# Shaping a small binder against an ABC transporter ATPase

The target is the ATPase component of an ABC-type multidrug transport system from Dictyoglomus thermophilum, or possibly one domain of it. Its binding site is a patch of largely hydrophobic strands, bordered by helices and charged loops.

Target sequence: MGGERNLYTRLSAIENLEYFADLYGVPYKNRKEKIKELLEIVGLPSNRLKDKVETYSKGMKQKLQIARGLINDPEIIFLDEPTIGLDPIGAREIRNIIKRLKNMKKPLFLRVITCRK

The starting design is a 69-residue minibinder that lays two strands against this patch, with helices packing alongside.

Starting sequence: SEKAIALRIISRPREELKQKKGGIVIEISSKEKRALMREFRAARKSDSPESRAIRELMKKMSFVRNPNV

Here is the predicted structure of the unmutated complex.
């Protein structure tokens, strides 16, 4: 099942998502764009995307796990107690991401549909 | 519907189906996770219509473990 795997802490966020995209057979077409959109959706700062995950805060690691959980476009994503272990600021950031995910159309699906021409 | 099956397994009201938003995001407790895993294991052993529906849910879902626990 997607989401049981650990992050590769010696790889960056981008490298982790590329690895899992390969693992789950995500098509190469538009993959880079999909990864960048996922990282933006979960609020990872663009200037941290090439840093090794081992340098990430607990909140940043949780953001990346959420992005990984979305890489194969699931219809349902279960978050297993997603704020446990975070300080109040980090927990609020994760809850804001969850709210955003609940309210948005699947932009990756929508973009693929609208780019058919 | 895979969404209805998931909500039934974790004993949540069907009202969570009414929102016409993107994919469903559900925060689960340890008890709810254990219920899902128990049903998923049972579904692998059966060919009933419900077990087949649960197996289809399993293909379309993702668990996000908390990396800090």
């Amino acid at each position: 099942m997607g989401g049981e795997r650990n992050l590769y802490t010696r790889l960056s966020a981008i490298e982790n998502l590329e690895y899992f995209a390969d693992l789950y057979g995500v098509p190469y077409k538009n993959r880079k764009e999909k990864i960048k959109e996922l990282l933006e959706i979960v609020g990872l700062p663009s200037n941290r995307l090439k840093d090794k995950v081992e340098t990430y805060s607990k909140g940043m690691k949780q953001k990346l796990q959420i992005a990984r959980g979305l890489i194969n476009d699931p219809e349902i994503i279960f978050l297993d107690e997603p704020t446990i272990g975070l300080d109040p600021i980090g927990a609020r950031e994760i809850r804001n991401i969850i709210k955003r995910l609940k309210n948005m159309k699947k932009p990756l699906f929508l973009r693929v549909i609208t780019c058919r021409k | 519907s895979e969404k209805a099956i998931a909500l039934r397994i974790i004993s949540r009201p069907r009202e969570e189906l009414k929102q016409k938003k993107g994919g469903i995001v559900i925060e689960i407790s340890s008890k709810e996770k254990r219920a899902l895993m128990r049903e998923f294991r049972a579904a692998r052993k059966s060919d009933s219509p419900e077990s087949r529906a649960i197996r289809e849910l399993m293909k379309k879902m993702s668990f996000v473990r908390n990396p800090n626990v």

Every structure and binding outcome described here is computed, not measured. Each variant is made from the best design so far, called the incumbent, and compared with it. A change is carried forward only when its variant becomes the incumbent.

## The binder's helices beside target Phe78

The first variant puts arginine in place of Leu36, a residue in the binder's second helix that rests against target Phe78. This change is predicted to make the design bind worse. No reliable pose emerges, so the arginine's contacts are unknown. One possibility is that a long, charged side chain fits poorly beside the aromatic ring. The starting design remains the incumbent.

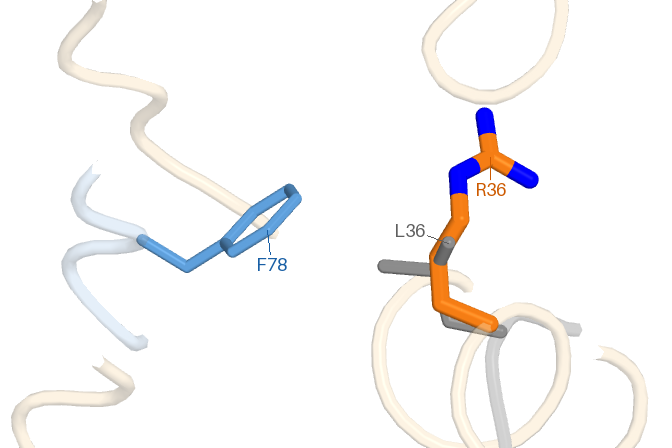
Arginine in place of Leu36 near target Phe78, with the old side chain gray, the new one orange and target residues blue. The close-ups each come from a single predicted structure, whose polar contacts are dashed; some don't hold up in repeat predictions, and the text doesn't count them.

The next change is leucine in place of Pro13, which lies in the binder's first helix and makes no consistent contact with the target. The variant behaves as an improved binder in the prediction and becomes the incumbent. Leu13 meets target Ile76 and Phe78, although binder Phe63 loses a backbone hydrogen bond to target Gly2. Leucine probably helps by covering hydrophobic surface, and it may also suit the helix better than proline.

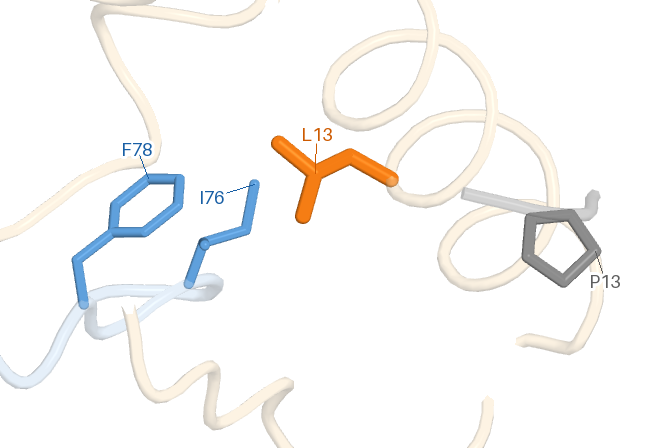
Leucine in place of Pro13 beside target Ile76 and Phe78, with the old binder laid onto the new pose.

## The binder's first strand

Aspartate in place of Glu27 shortens a side chain that touches target Pro82 and Ile98 and forms a salt bridge with Arg95. The change seems to help predicted binding, and it is carried forward. Asp27 takes different partners on the target, making a hydrogen bond to Thr114 and a salt bridge to Arg116.

Contacts shift elsewhere too: binder Ile24 leaves target Glu75 and Ile76, binder Leu17 reaches Glu75, and binder Leu13 trades target Phe78 for Ile113. Since the charge is unchanged, the gain may come from a different seating of this whole region.

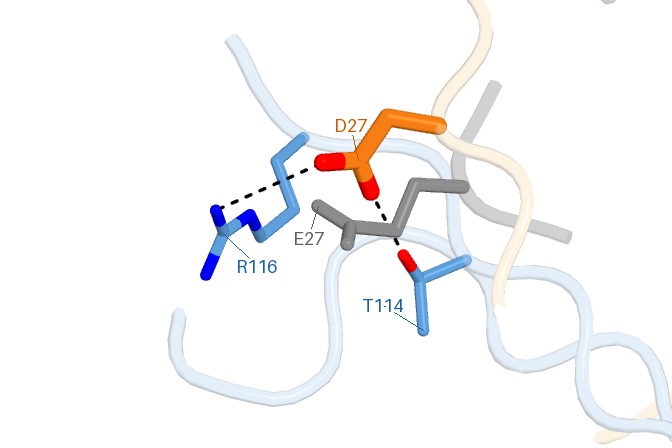
Aspartate in place of Glu27 beside target Thr114 and Arg116, with the old binder laid onto the new pose.

Two changes now come together, glutamate in place of Ile24 and threonine in place of Val25. In the incumbent, Ile24 shares a backbone hydrogen bond with target Val112, and Val25 lies against target Lys102. The pair makes the design bind better in the model, and both changes are kept.

Glu24 rests on target Leu108 and pairs its backbone with Phe109, while Thr25 touches target Phe109 and Arg111. Farther away, the backbone of binder Arg65 gains a hydrogen bond to target Gln65. A better alignment with the target's strand is a plausible cause, but this variant alone cannot assign the credit to either change.

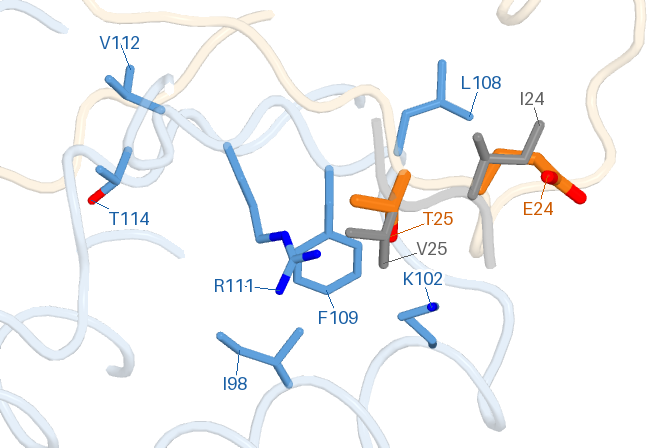
Glutamate in place of Ile24 and threonine in place of Val25, with target residues including Lys102, Leu108, Phe109, Arg111 and Val112.

## Along the target strand, from Glu75 to Asp80

Threonine in place of Ser62 adds a methyl group to the binder's second strand. The serine fits against target Gly69 and Pro74, hydrogen-bonds to the Gly69 backbone, and pairs its own backbone with target Ile76 and Phe78. The variant is modelled as a compromised binder and is set aside. Thr62 keeps these contacts and adds others with target Gly2 and Ile77, so the contacts do not explain the loss. The branched side chain may strain a close fit.

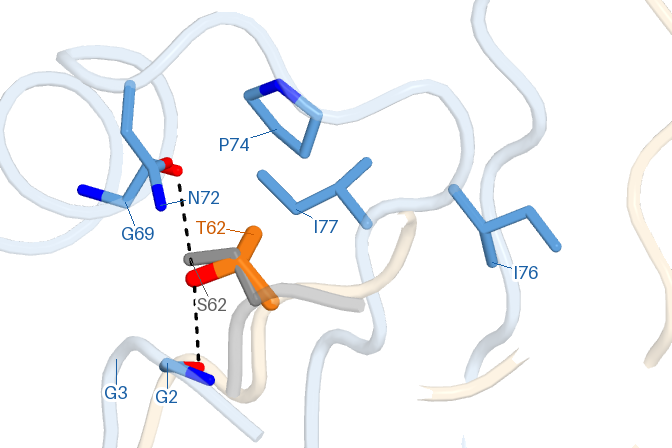
Threonine in place of Ser62, with target residues including Gly2, Gly69, Pro74 and Ile77.

In the binder's third helix, tryptophan goes in place of Lys60, which leans on target Glu75 and makes backbone hydrogen bonds with Glu75 and Ile76. The change appears to hurt computed binding, so lysine stays. Trp60 preserves the same contacts, and binder Lys20 and Ile26 even gain some with target Phe109 and Arg111, respectively. Nothing here accounts for the drop, though a positive side chain may be a better neighbour for Glu75 than a bulky ring.

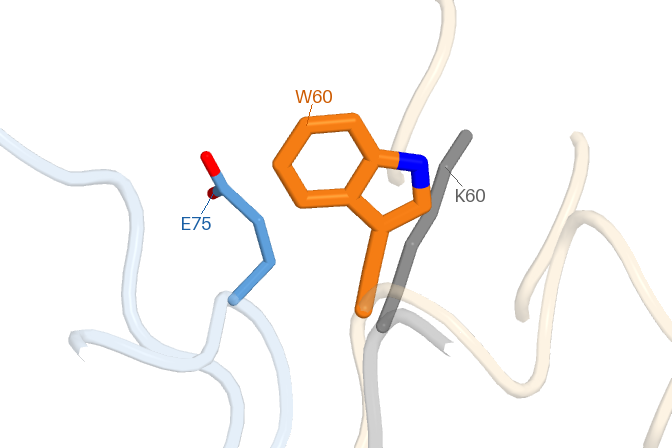
Tryptophan in place of Lys60, beside target Glu75.

Another variant puts phenylalanine in place of Leu36, which by now only grazes target Phe78 and Leu110. This is predicted to make the design bind worse, and the incumbent stands. Phe36 settles against Phe78, but the neighbouring binder residue Met37 loses its contact with that ring. The larger side chain may simply displace useful packing. Together with the arginine result, this suggests limited room at position 36.

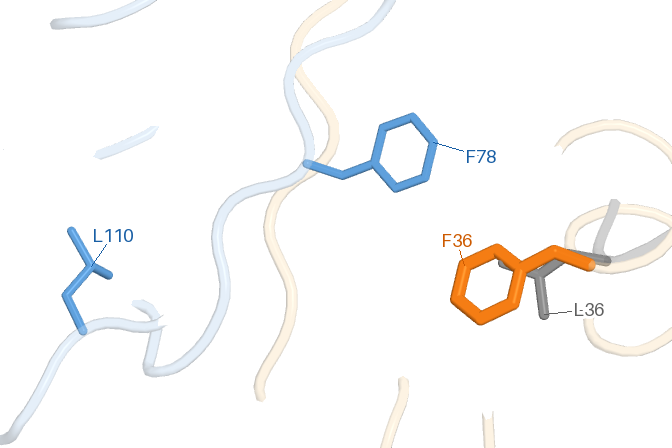
Phenylalanine in place of Leu36, beside target Phe78 and Leu110.

Next come valine in place of Thr25 and tyrosine in place of Lys33. Thr25 touches target Phe109 and Arg111. Lys33, in the binder's second helix, lies across target Phe78, Asp80 and Val112 and forms a salt bridge with Asp80. The variant behaves as a poorer binder in the prediction, and neither change is kept.

Val25 only brushes target Lys102 and Val112, while Tyr33 touches target Phe78 and Cys115 and has no salt bridge. Binder Met37 also leaves Phe78. Losing the charge pair could be costly, although this variant does not separate the two changes.

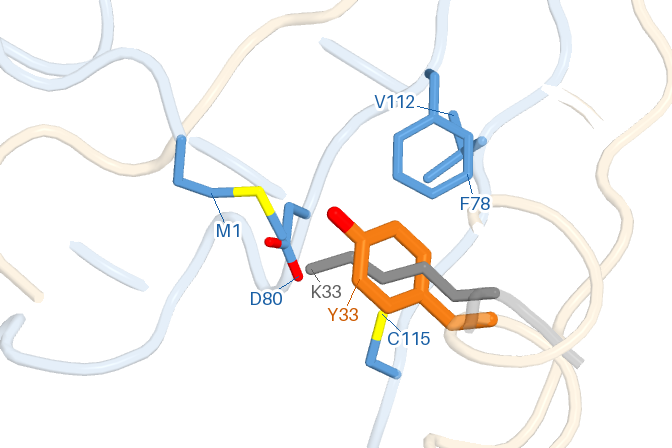
Tyrosine in place of Lys33, with target Met1, Phe78, Asp80, Val112 and Cys115.

## The binder's strands and the loops beside them

Glutamine in place of Phe63 is paired with asparagine in place of Pro67. Phe63, in the binder's second strand, contacts target Phe78 and uses its backbone to hydrogen-bond with target Gly2 and Arg68. Pro67, in the tail, nestles against target Lys61, Gln62 and Gln65. The combination seems to hurt predicted binding and is dropped.

Gln63 touches target Met1 and Phe78 but lacks the old hydrogen bonds, and Asn67 hardly reaches target Asn6 and Gln65. Binder Asn68 also loses its hydrogen bond to the backbone of target Lys58. Both changes replace a nonpolar ring with a flexible amide, and either could loosen the fit.

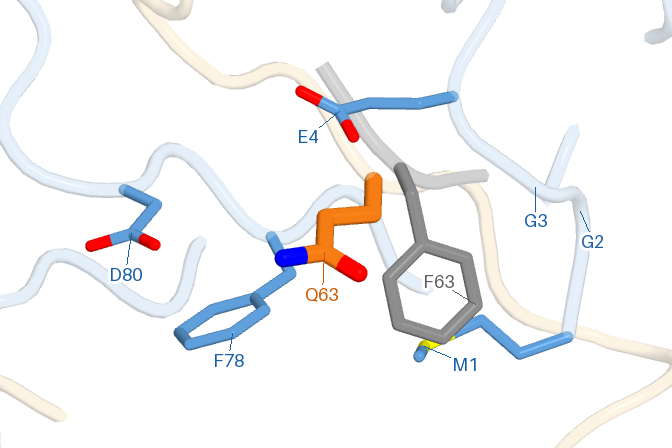
Glutamine in place of Phe63, with target residues including Met1, Gly2 and Phe78.

Valine in place of Thr25 is now tried alone, at the position that touches target Phe109 and Arg111. With this change the design is predicted to bind about as well as before, and the incumbent keeps threonine. Val25 has the same partners, as might be expected of a side chain so similar in shape.

This result helps interpret two earlier pairs. If the choice between valine and threonine matters little, Glu24 probably supplies the gain when it enters with Thr25, and Tyr33 probably causes the loss when it accompanies Val25.

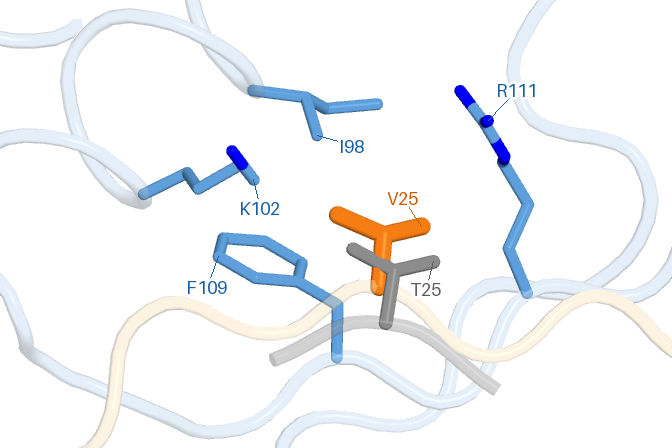
Valine in place of Thr25, with target Ile98, Lys102, Phe109 and Arg111.

The following variant has methionine in place of Glu16 and histidine in place of Arg65. Glu16, in the binder's first helix, touches target Leu108. Arg65 rests on target Glu4, with its backbone hydrogen-bonded to target Gln65. In the model this variant is roughly equivalent to the incumbent, which stays.

Met16 lies against target Arg111 and hydrogen-bonds to it through the backbone, while His65 touches target Arg5. Both positions may be tolerant, or their effects may cancel.

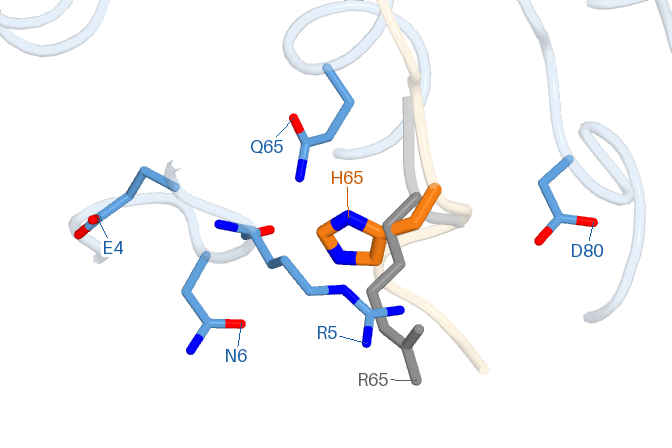
Histidine in place of Arg65, with target residues including Glu4, Arg5 and Gln65.

## Around target Phe78 and Asp80

Glutamine in place of Glu16 comes with arginine in place of Lys33. Glu16 contacts target Leu108, and Lys33 holds its salt bridge to target Asp80 while touching Phe78 and Val112. Together the changes appear to hurt computed binding, and neither is adopted.

Gln16 moves to target Arg111. Arg33 keeps the salt bridge and the Phe78 contact but exchanges target Val112 for Cys115, and binder Arg65 loses its bond to target Gln65. Positive charge alone may be insufficient at position 33, though Gln16 could share the blame.

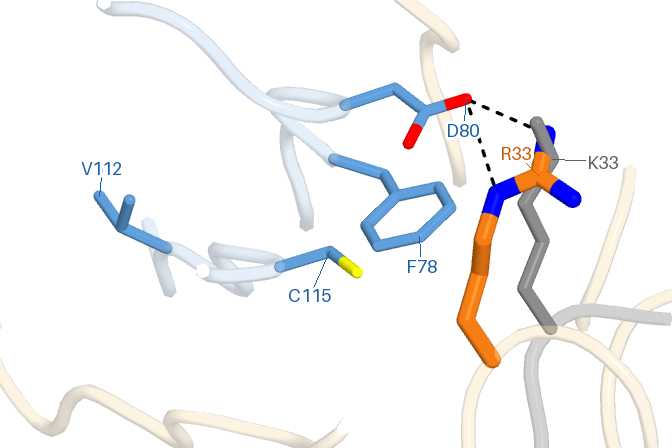
Arginine in place of Lys33, with target Phe78, Asp80, Val112 and Cys115.

Glycine in place of Ser62 removes the side chain that fits against target Gly69 and Pro74 and hydrogen-bonds to Gly69. The change is expected to make the design bind worse, so serine stays. Gly62 retains only the backbone pairing with target Ile76 and Phe78, and binder Val64 loses touch with target Ile77. With threonine also disfavored, serine seems to offer a useful balance: a hydroxyl group with very little bulk.

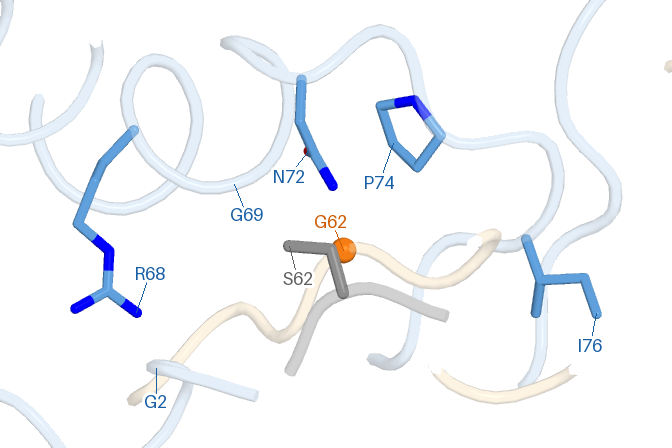
Glycine in place of Ser62, with target residues including Gly69, Pro74 and Ile76.

Glutamate now goes in place of Phe63, whose ring meets target Phe78 and whose backbone bonds to target Gly2 and Arg68. The variant is modelled as a compromised binder and is not kept. Glu63 touches target Met1 and Phe78 and retains the Arg68 bond, but it loses the Gly2 bond and brings a negative charge close to target Asp80. Repulsion probably contributes. So may the loss of aromatic packing, which the earlier glutamine variant shares.

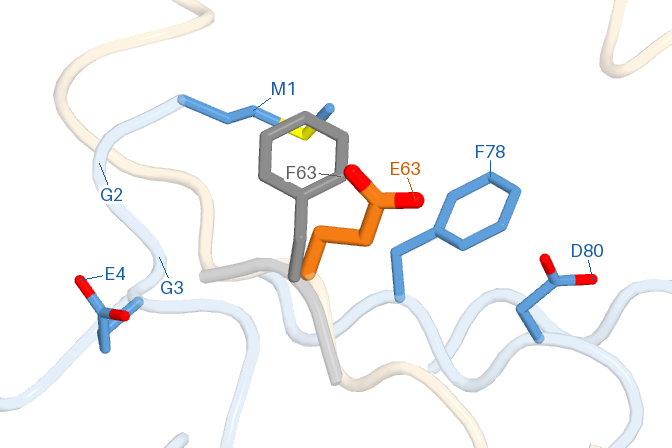
Glutamate in place of Phe63, with target residues including Met1, Gly2, Phe78 and Asp80.

Phenylalanine in place of Lys33 is a single change to the residue that pairs with target Asp80 and lies along Phe78 and Val112. It seems to hurt predicted binding severely, and the incumbent stands. Phe33 touches target Phe78, Asp80 and Cys115 but cannot form a salt bridge. The likely cost is that the aspartate loses its partner and has a nonpolar ring pressed against its charge.

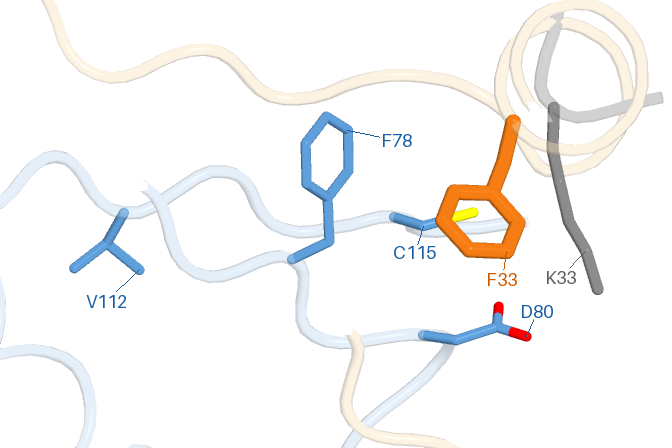
Phenylalanine in place of Lys33, with target Phe78, Asp80, Val112 and Cys115.

Tyrosine in place of Glu16 is combined with histidine in place of Lys33. As before, Glu16 touches target Leu108, while Lys33 meets target Phe78, Asp80 and Val112. The pair makes the design bind worse in the prediction and is set aside. Tyr16 only skims Leu108. His33 stays against Asp80 and Val112 but loses the salt bridge and the Phe78 contact. Histidine, shorter and mostly uncharged, is plausibly a poor substitute for lysine, although the tyrosine may also contribute.

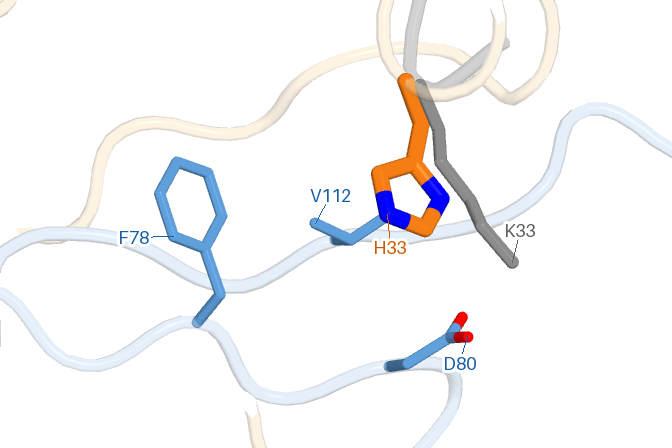
Histidine in place of Lys33, with target Phe78, Asp80 and Val112.

## The target strand from Leu108 to Val112

Methionine in place of Glu16 is joined by valine in place of Thr25. The glutamate contacts target Leu108, and the threonine contacts target Phe109 and Arg111. The variant is predicted to behave much like the incumbent and does not replace it. Met16 again engages target Arg111, while Val25 now lies against target Ile98, Lys102 and Val112. This edge of the interface seems able to exchange one set of contacts for another at little cost.

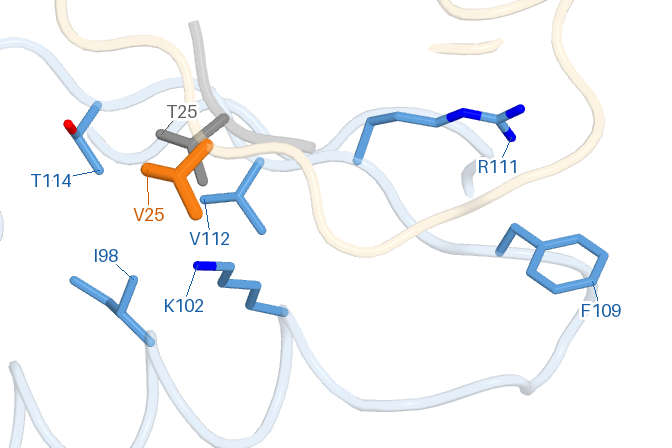
Valine in place of Thr25, with target residues including Ile98, Lys102, Phe109, Arg111 and Val112.

## The interface as a whole

The best design overall carries leucine in place of Pro13, glutamate in place of Ile24, threonine in place of Val25 and aspartate in place of Glu27. It is predicted to bind far better than the starting design, and its interface is modelled with confidence.

Final sequence: SEKAIALRIISRLREELKQKKGGETIDISSKEKRALMREFRAARKSDSPESRAIRELMKKMSFVRNPNV

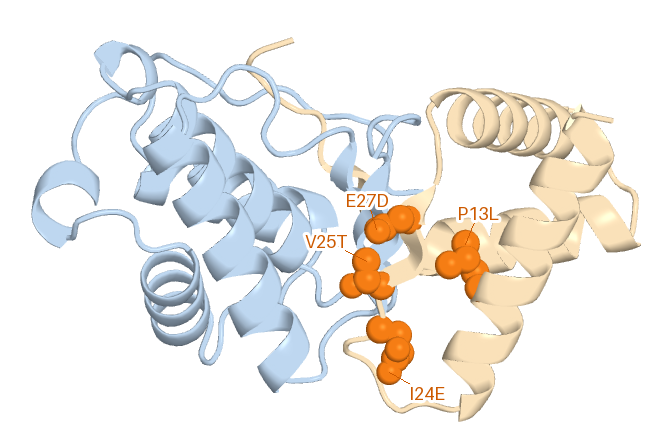
The whole final complex, with the target pale blue, the binder pale orange and the side chains that differ from the start as orange spheres.

The predictions favor a binder that pairs its backbone with two stretches of the target. Binder residues 60 to 64 follow target Glu75 to Asp80, and binder residues 23 to 28 follow target Pro107 to Ile113. Along the latter stretch they favor aspartate at 27, which ends up in a salt bridge with target Arg111, and probably glutamate at 24. Position 25 accepts threonine or valine, and position 16 appears to tolerate methionine.

Nonpolar side chains fill in around these strands. Binder Leu13, Leu17, Met37, Met61 and Phe63 together cover target Ile76 and Phe78, with leucine preferred over proline at 13. Binder Ile26 and Ile28 meet target Leu110, and binder Val64 meets target Ile77 and Leu79, though no variant tests those positions.

Among the polar residues, the predictions favor lysine at 33 opposite target Asp80, a small serine at 62 against target Gly69, and lysine over tryptophan at 60 beside target Glu75. They disfavor arginine or phenylalanine in place of Leu36, threonine or glycine in place of Ser62, and a negative charge in place of Phe63. Most strongly, they disfavor replacing Lys33 with a nonpolar ring.